The starting design was an 89-residue minibinder, rich in arginine and lysine, modelled against a CARDB domain-containing protein from Rhodocytophaga (the sequence may cover just one domain).

Target: MGLGLMCSLSALCQTTVVGKSNRIYVKVSKEPPAQKAELSYSRVIFKDPNKNQSIDPAEETTVDFTVMNEGKAKSQNLLIKAYASNEIKGLVFANEITIEGLEPGKSKEISIPVTGTRSLEAGTANIIVEIRQEYEYDPDQIEINVLTEELKN

Starting design: NSKNNKGSIELQDAFSKAVRRAVRRVLRLRGRFSKRRLMRILRRKLRRIFRRFMRKARRAGSSKRLLKVMAMNMRSVMRRFMRKVARKV

Computed backbone of the complex, before any changes:
């Protein structure tokens, strides 16, 4: 797909003879079309081992999703991080993950740890997963909201 | 006051699948309708799906807190796909 299939060797590789010179220059022109990565996200799932679909104190959970490059060019490396856009005490997210760029048509399953500490407050965590190509400023965002619980005394 | 969330995740997954099906249907109509009309068709389909799944969630006995979270998640899915389709049509 990103092999420049429309640009055959004979179509893109033009031989130009420069006058006065006794050598031949090969000039290759690239098509400027939208050869870019196009990321899509699927199977966004909150998983917790306690099966109650909330984050409990002292519980390690994950947010899972699949990223796929539906475009025609390899993506840049992907920087993936998660955080709660509303401040919830006792909610801890894994460090940012870097994923090697995806070739056209390739996908990867991502699992981001999210931990409730013993100080977790009850409420609703508004979790944002940001996926950014490393040289782009604007990330894609996935939102998933999850109930949180606090310790019962 | 613990909440049983098991059915809510399965329901939200089914919702996302229904949304993806609706999106595929609308994308197959490219070239037959204007962008504005396609987006209107999609918005109507997604609202119907949303109402259907919220009814299922209420019938399953989901708490008010859980229903609010499920609605937030469903709306977030709808917004993401609306944006994606708008770029493709």
């Amino acid at each position: 797909m990103g092999l420049g299939l429309m640009c055959s060797l004979s179509a893109l590789c033009q031989t130009t003879v420069v006058g006065k010179s006794n050598r031949i220059y090969v000039k290759v022109s690239k098509e400027p079309p939208a050869q870019k990565a196009e990321l899509s996200y699927s199977r966004v799932i909150f998983k917790d081992p306690n099966k109650n679909q909330s984050i409990d104190p002292a519980e390690e959970t994950t947010v899972d999703f699949t990223v796929m490059n539906e475009g025609k060019a390899k993506s840049q490396n992907l920087l993936i991080k998660a955080y709660a856009s509303n401040e919830i005490k006792g909610l801890v997210f894994a460090n940012e993950i870097t994923i090697e760029g995806l070739e056209p048509g390739k996908s990867k399953e991502i699992s981001i740890p999210v931990t409730g500490t013993r100080s977790l407050e009850a409420g609703t965590a508004n979790i944002i997963v940001e996926i950014r190509q490393e040289y782009e400023y604007d990330p894609d965002q996935i939102e998933i909201n999850v109930l949180t619980e606090e310790l019962k005394n | 006051n613990s909440k049983n969330n098991k059915g809510s995740i399965e329901l939200q997954d089914a919702f996302s699948k229904a949304v993806r099906r609706a999106v595929r249907r609308v994308l197959r109509l490219r070239g037959r309708f204007s962008k504005r009309r396609l987006m209107r068709i999609l918005r109507r389909k997604l609202r119907r799906i949303f109402r259907r799944f919220m009814r299922k969630a209420r019938r399953a006995g989901s708490s008010k807190r859980l229903l609010k979270v499920m609605a937030m998640n469903m709306r977030s899915v709808m917004r993401r796909f609306m944006r994606k389709v708008a770029r493709k049509v």

Nothing was tested at the bench: the structures and all effects on binding are computed predictions.

The binder lay with helix 3 along the target strand running from I142 to T148. Its R65, L66 and V69 gathered around target L147, with R65 also forming a salt bridge to E149. Further along, binder M72 and N73 met N145, S76 and R79 met E143, and R80 hydrogen-bonded to the backbone of Y41. Binder K84 and K88 paired with target E70 and E38, while N5, in the N-terminal loop, rested on N52 and Q53. This design was the first template, meaning the best so far, against which each new variant was judged.

## Variant 1: positions 73, 79 and 88

N73->W, R79->Y and K88->N together were predicted to impair binding. Binder N73 had hydrogen-bonded to both the side chain and backbone of target N145. The tryptophan still lay against N145 but hydrogen-bonded to E143 instead. Y79 and N88, both uncharged, lost the salt bridges to target E143 and E38. The pose shifted, bringing helix 1 onto the target while binder M72 and S76 lost contact. The missing charge pairs may have outweighed the gains, and the template stayed.

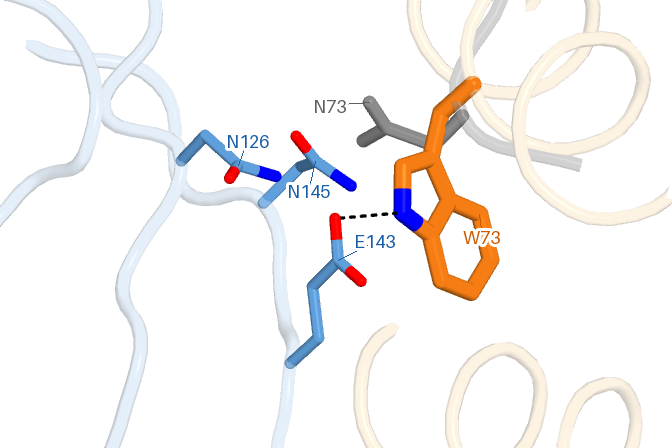
N73->W near target N126, E143 and N145, with the old binder laid onto the new pose, the old side chain gray, the new one orange and target residues blue. The close-ups each come from a single predicted structure, whose polar contacts are dashed; a bond that most other predictions lack is treated as absent in the text.

## Variant 2: positions 8 and 69

With S8->N and V69->A, the design was predicted to bind far more weakly. Binder S8 had only grazed target Q53, whereas V69 sat against N145 and L147. No reliable pose emerged, so there were no new contacts to read. Trimming the valine may have removed packing that this particular template needed. The pair was not kept.

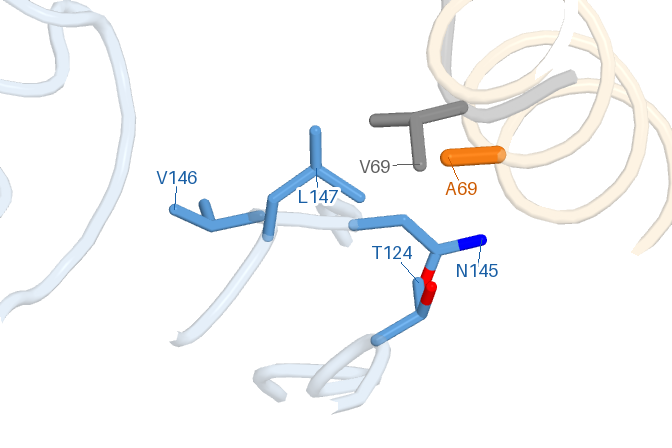
V69->A, shown with target T124, N145, V146 and L147.

## Variant 3: positions 13 and 23

D13->L with V23->A was computed to be favorable. Both sit in helix 1, where neither original residue had held a lasting contact. L13 now lay against target R43 and I45, while A23 stayed out of the interface. Leucine can cover an isoleucine and the aliphatic stem of an arginine in a way aspartate cannot, making it the likelier contributor, though it was not tested alone. This became the template.

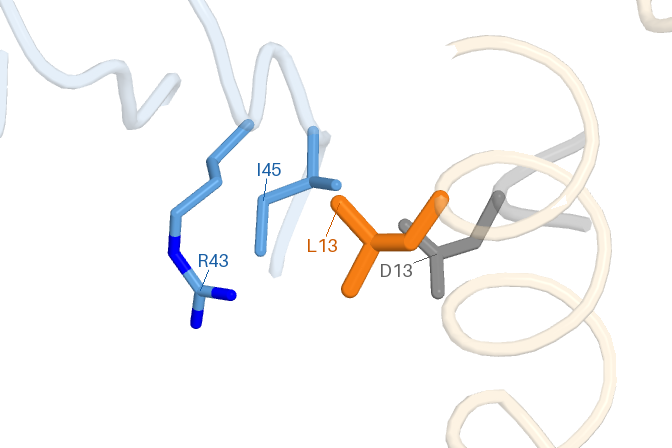
D13->L beside target R43 and I45.

## Variant 4: positions 73 and 84

A large loss of binding was predicted for N73->V plus K84->Y. Valine has no side-chain group to replace the hydrogen bonds from binder N73 to target N145, and tyrosine lacks the charge that paired K84 with target E70. The model could not place the variant with confidence, leaving the two effects unresolved, and the template stood.

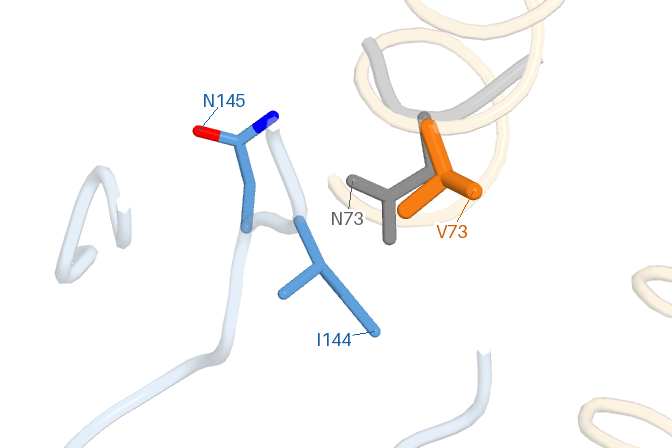
N73->V near target I144 and N145, with the variant laid onto the earlier design's pose.

## Variant 5: positions 79 and 80

The combination of R79->K and R80->E was predicted to bind more weakly. Although still positive, K79 did not maintain the salt bridge to target E143, and E80 lost the hydrogen bond to the Y41 backbone. Binder S76 and K88 also lost bonds, to E143 and E38 respectively. A glutamate probably sat poorly so near an acidic stretch of the target. Neither mutation was retained.

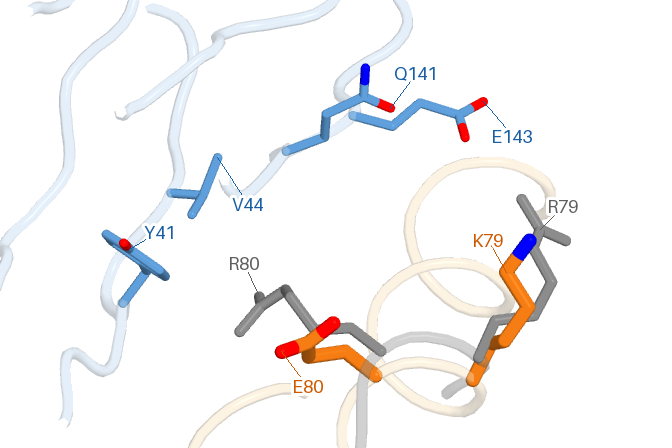
R80->E and R79->K with target Y41, V44, Q141 and E143.

## Variant 6: positions 76 and 84

S76->E and K84->N were computed to be strongly unfavorable. The small binder S76 had fitted against target E143 and hydrogen-bonded to its backbone, so glutamate there could bring both crowding and repulsion. Asparagine at 84 also removed the charge facing target E70. With no dependable pose, these remained inferences, and the variant was dropped.

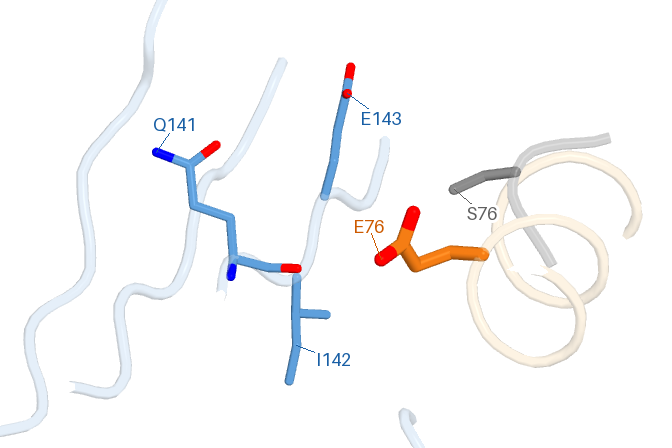
S76->E alongside target Q141, I142 and E143.

## Variant 7: positions 8, 46 and 73

Predicted binding was essentially unchanged by S8->Y, L46->F and N73->F. Binder S8 had hydrogen-bonded to target Q53, and the longer tyrosine reached the backbones of both Q53 and L147. F73 gave up the asparagine's hydrogen bonds but spread over target E143, I144 and N145. Binder position 46, in helix 2, stayed clear of the target. As the pose moved, binder I9 traded I45 for F46 and I144, and L13 lost R43 and I45. Gains and losses apparently cancelled, so the template remained.

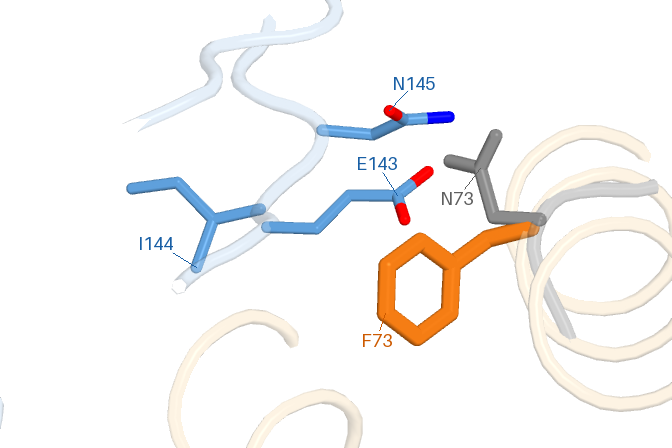
N73->F with target E143, I144 and N145, the old binder laid onto the new pose.

## Variant 8: positions 8 and 69

S8->N and V69->A, now made on the template carrying L13 and A23, were predicted to improve binding. N8 gave up the serine's hydrogen bond to target Q53 and only brushed N145. A69 left L147 to rest on T124, and its backbone hydrogen-bonded to N145. In the shifted pose, binder I9 settled on target I144 and Q12 bonded to the N145 backbone, while the helix 1 contacts with R43 and I45 disappeared.

The smaller alanine may have let helix 3 sit closer to the strand. Since the same pair had fared very badly in variant 2, its value evidently depended on the background, perhaps on helix 1 having more hydrophobic surface to offer. This variant took over as the template.

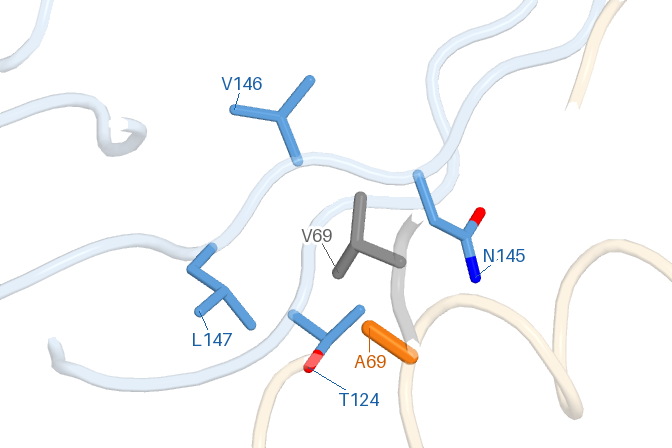
V69->A among target T124, N145, V146 and L147.

## Variant 9: positions 65 and 84

R65->E with K84->R was predicted to impair binding severely. In the template, binder R65 hydrogen-bonded to the backbones of target G123 and T148, lay along L147 and paired with E149. Glutamate cannot donate those hydrogen bonds and would likely repel E149. The change at 84 preserved the charge facing its current partner, target D140, which made position 65 the stronger suspect. No trustworthy pose was available to check this, and the template was kept.

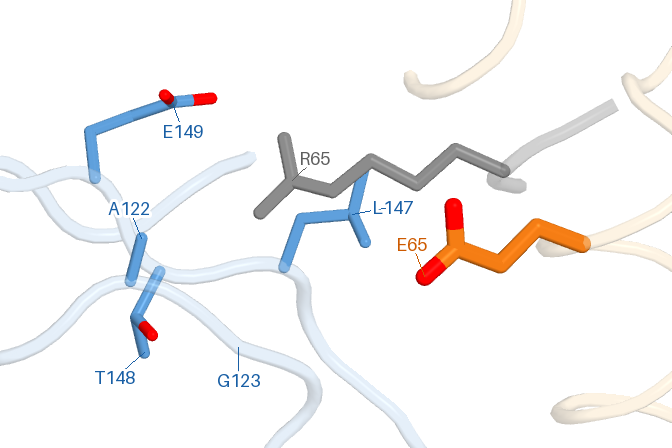
R65->E near target G123, L147, T148 and E149.

## Variant 10: positions 20 and 77

The variant carrying R20->K and V77->S was predicted to bind much more weakly. Binder R20, in helix 1, had linked target Y41 and D140, something lysine's single amino group may do less well than a guanidinium. V77 had only skimmed target E143, though a serine might also destabilize helix 3. The pose was too uncertain to tell, and both mutations were discarded.

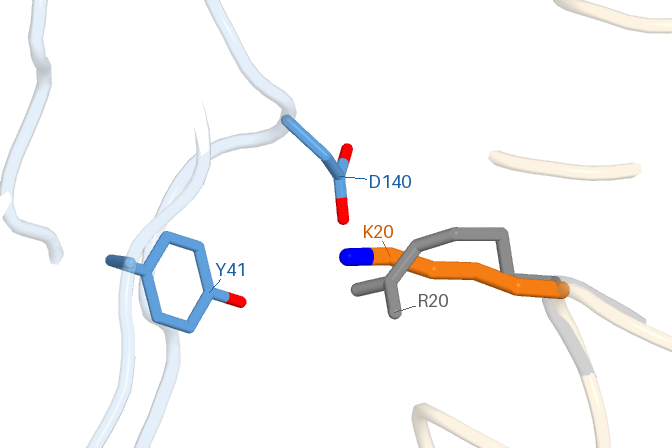
R20->K by target Y41 and D140, with the variant laid onto the earlier design's pose.

## Variant 11: positions 76 and 80

S76->K and R80->N proved highly unfavorable in the computation. Binder S76 had hydrogen-bonded to target E143, while R80 lay across Q141 and formed salt bridges to D140 and E143. A short, neutral asparagine could not be expected to span those acids. Lysine at 76 offered a complementary charge but may have been too long for the spot. No convincing pose was found, and the template held.

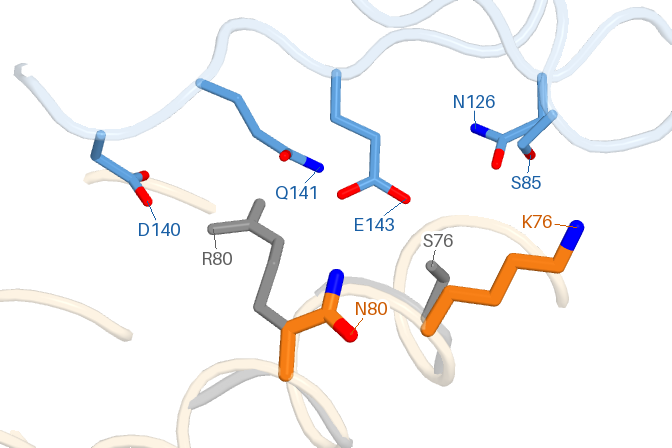
R80->N and S76->K near target D140, Q141 and E143, with the variant laid onto the earlier design's pose.

## Variant 12: positions 1 and 5

N1->D and N5->H made no appreciable difference to predicted binding. Binder position 1 had no stable contact before or after, and H5 lost the asparagine's contact with target Q53. That contact in the N-terminal loop therefore seemed to contribute little. The mutations were not carried forward.

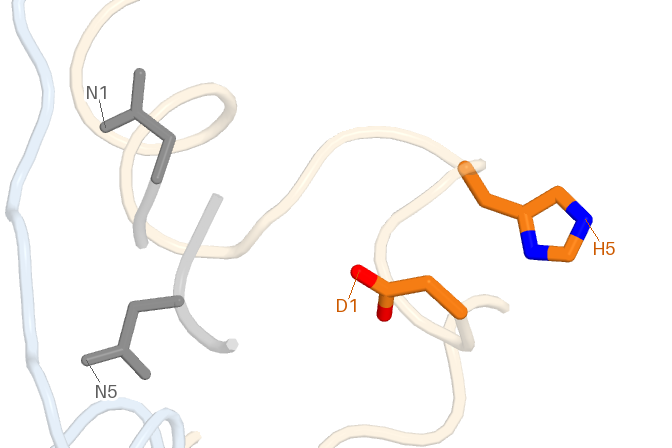
N5->H and N1->D, with the old binder laid onto the new pose and no target residue close enough to draw.

## Variant 13: positions 62, 73 and 75

With S62->F, N73->M and R75->I, the design was predicted to bind more tightly. In the template, binder N73 had bonded to the backbone of target E143 and touched N145. Methionine exchanged that hydrogen bond for packing on I144 and N145, plausibly because its flexible, unbranched chain could follow the strand's surface. Position 62, in a loop, and position 75, in helix 3, had no persistent target contact either way, though indirect effects could not be excluded. All three entered the template.

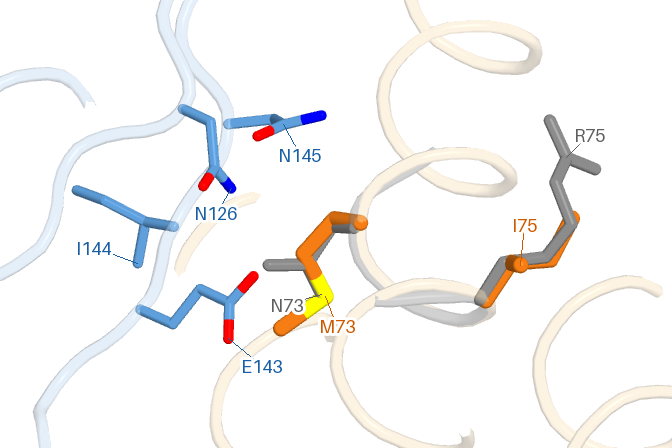
N73->M and R75->I with target N126, E143, I144 and N145.

## Variant 14: positions 9, 80 and 84

I9->M, R80->H and K84->D were predicted to impair binding greatly. Binder I9 had nestled against target F46 and I144, a fit that methionine might not reproduce. Histidine at 80 removed most of the charge serving target D140 and E143, and aspartate at 84 put an acid where lysine had paired with D140. The charge changes seemed the likelier cause, but the model settled on no clear pose. The template was unchanged.

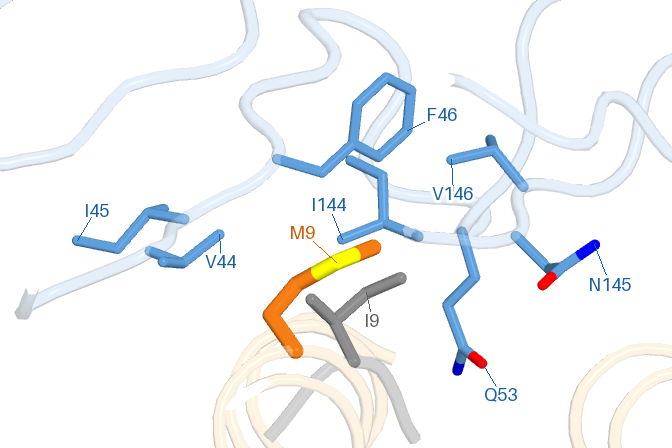
I9->M near target V44, F46, Q53 and I144.

## Variant 15: positions 65 and 69

Much weaker binding was predicted for R65->A combined with A69->M. A65 retained only a glancing contact with target L147, losing the bonds to G123, T148 and E149. M69 spread over T124, N145, V146 and L147, but its backbone no longer bonded to N145. Binder L66 and M73 also lost L147 and I144, and R80 lost D140. Besides the missing arginine, the bulkier methionine may have propped the helix away from the strand. The variant was set aside.

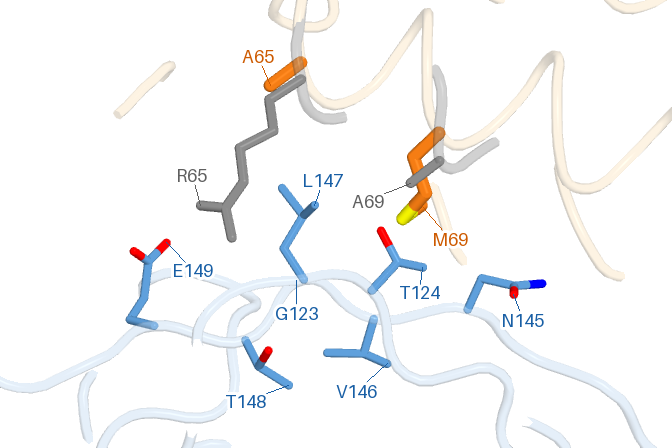
A69->M and R65->A with target G123, T124, N145, L147, T148 and E149.

## Variant 16: positions 5 and 80

N5->S and R80->H were computed to be very unfavorable. S5 only grazed target N52 and Q53, where the asparagine had rested on Q53. H80 still touched Q141 but lost the salt bridges to D140 and E143, and binder F81 came off D140. New pairings of binder K84 and R87 with target D138 did not compensate. Because position 5 had tolerated a change in variant 12, the loss of R80 was the more probable cause. The template stayed.

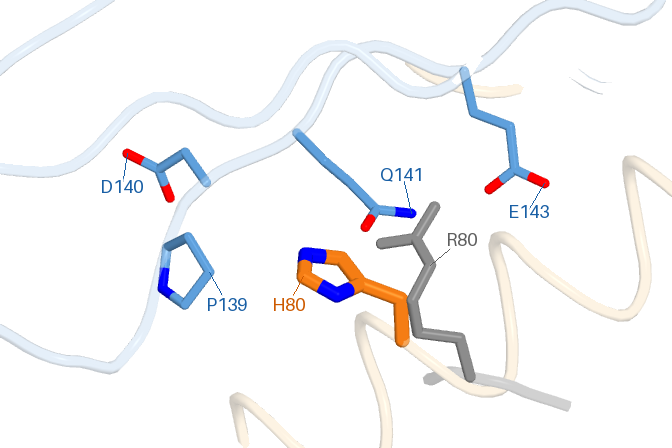
R80->H beside target P139, D140, Q141 and E143.

## The final design and what the target wants

The best design was variant 13, predicted to bind far more tightly than the start and modelled with a confident interface. It carried S8->N, D13->L, V23->A, S62->F, V69->A, N73->M and R75->I.

Final design: NSKNNKGNIELQLAFSKAVRRAARRVLRLRGRFSKRRLMRILRRKLRRIFRRFMRKARRAGFSKRLLKAMAMMMISVMRRFMRKVARKV

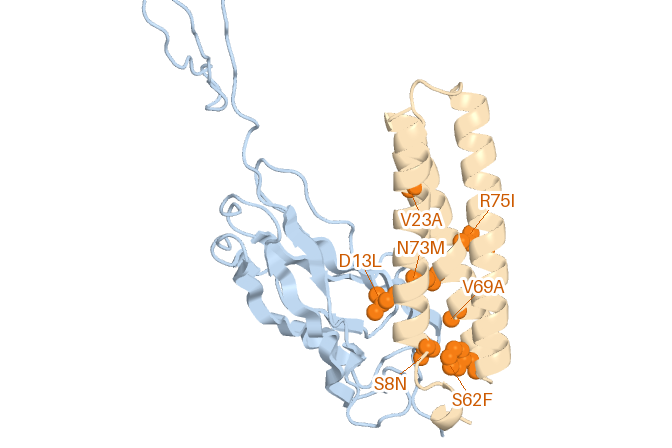
The whole final complex, with the target pale blue, the binder pale orange and side chains that differ from the start as orange spheres.

The predictions favored a binder that held the target's D140 to E149 stretch with positive charges at both ends and close packing in between. At one end, binder R65 engaged E149 and the nearby backbone, with L66 on L147. At the other, R20, R80 and K84 converged on D140, and R80 also reached E143. Every variant that replaced one of these basic residues fared worse, although always alongside other mutations.

In the middle, the favored side chains were hydrophobic: binder I9 on target F46 and I144, L13 on V44 and I144, and M73 on I144 and N145. Small residues suited the close approaches, with S76 bonding to E143 and A69 resting on T124, though the alanine was favored only once L13 and A23 were present. Binder Q12 supplied a hydrogen bond to the N145 backbone, while the N-terminal loop appeared to matter little.

The predictions argued against acids facing the target's acids, shorter replacements for the arginines at 20, 65 and 80, long charged side chains at 76, and added bulk at 69 in the final pose.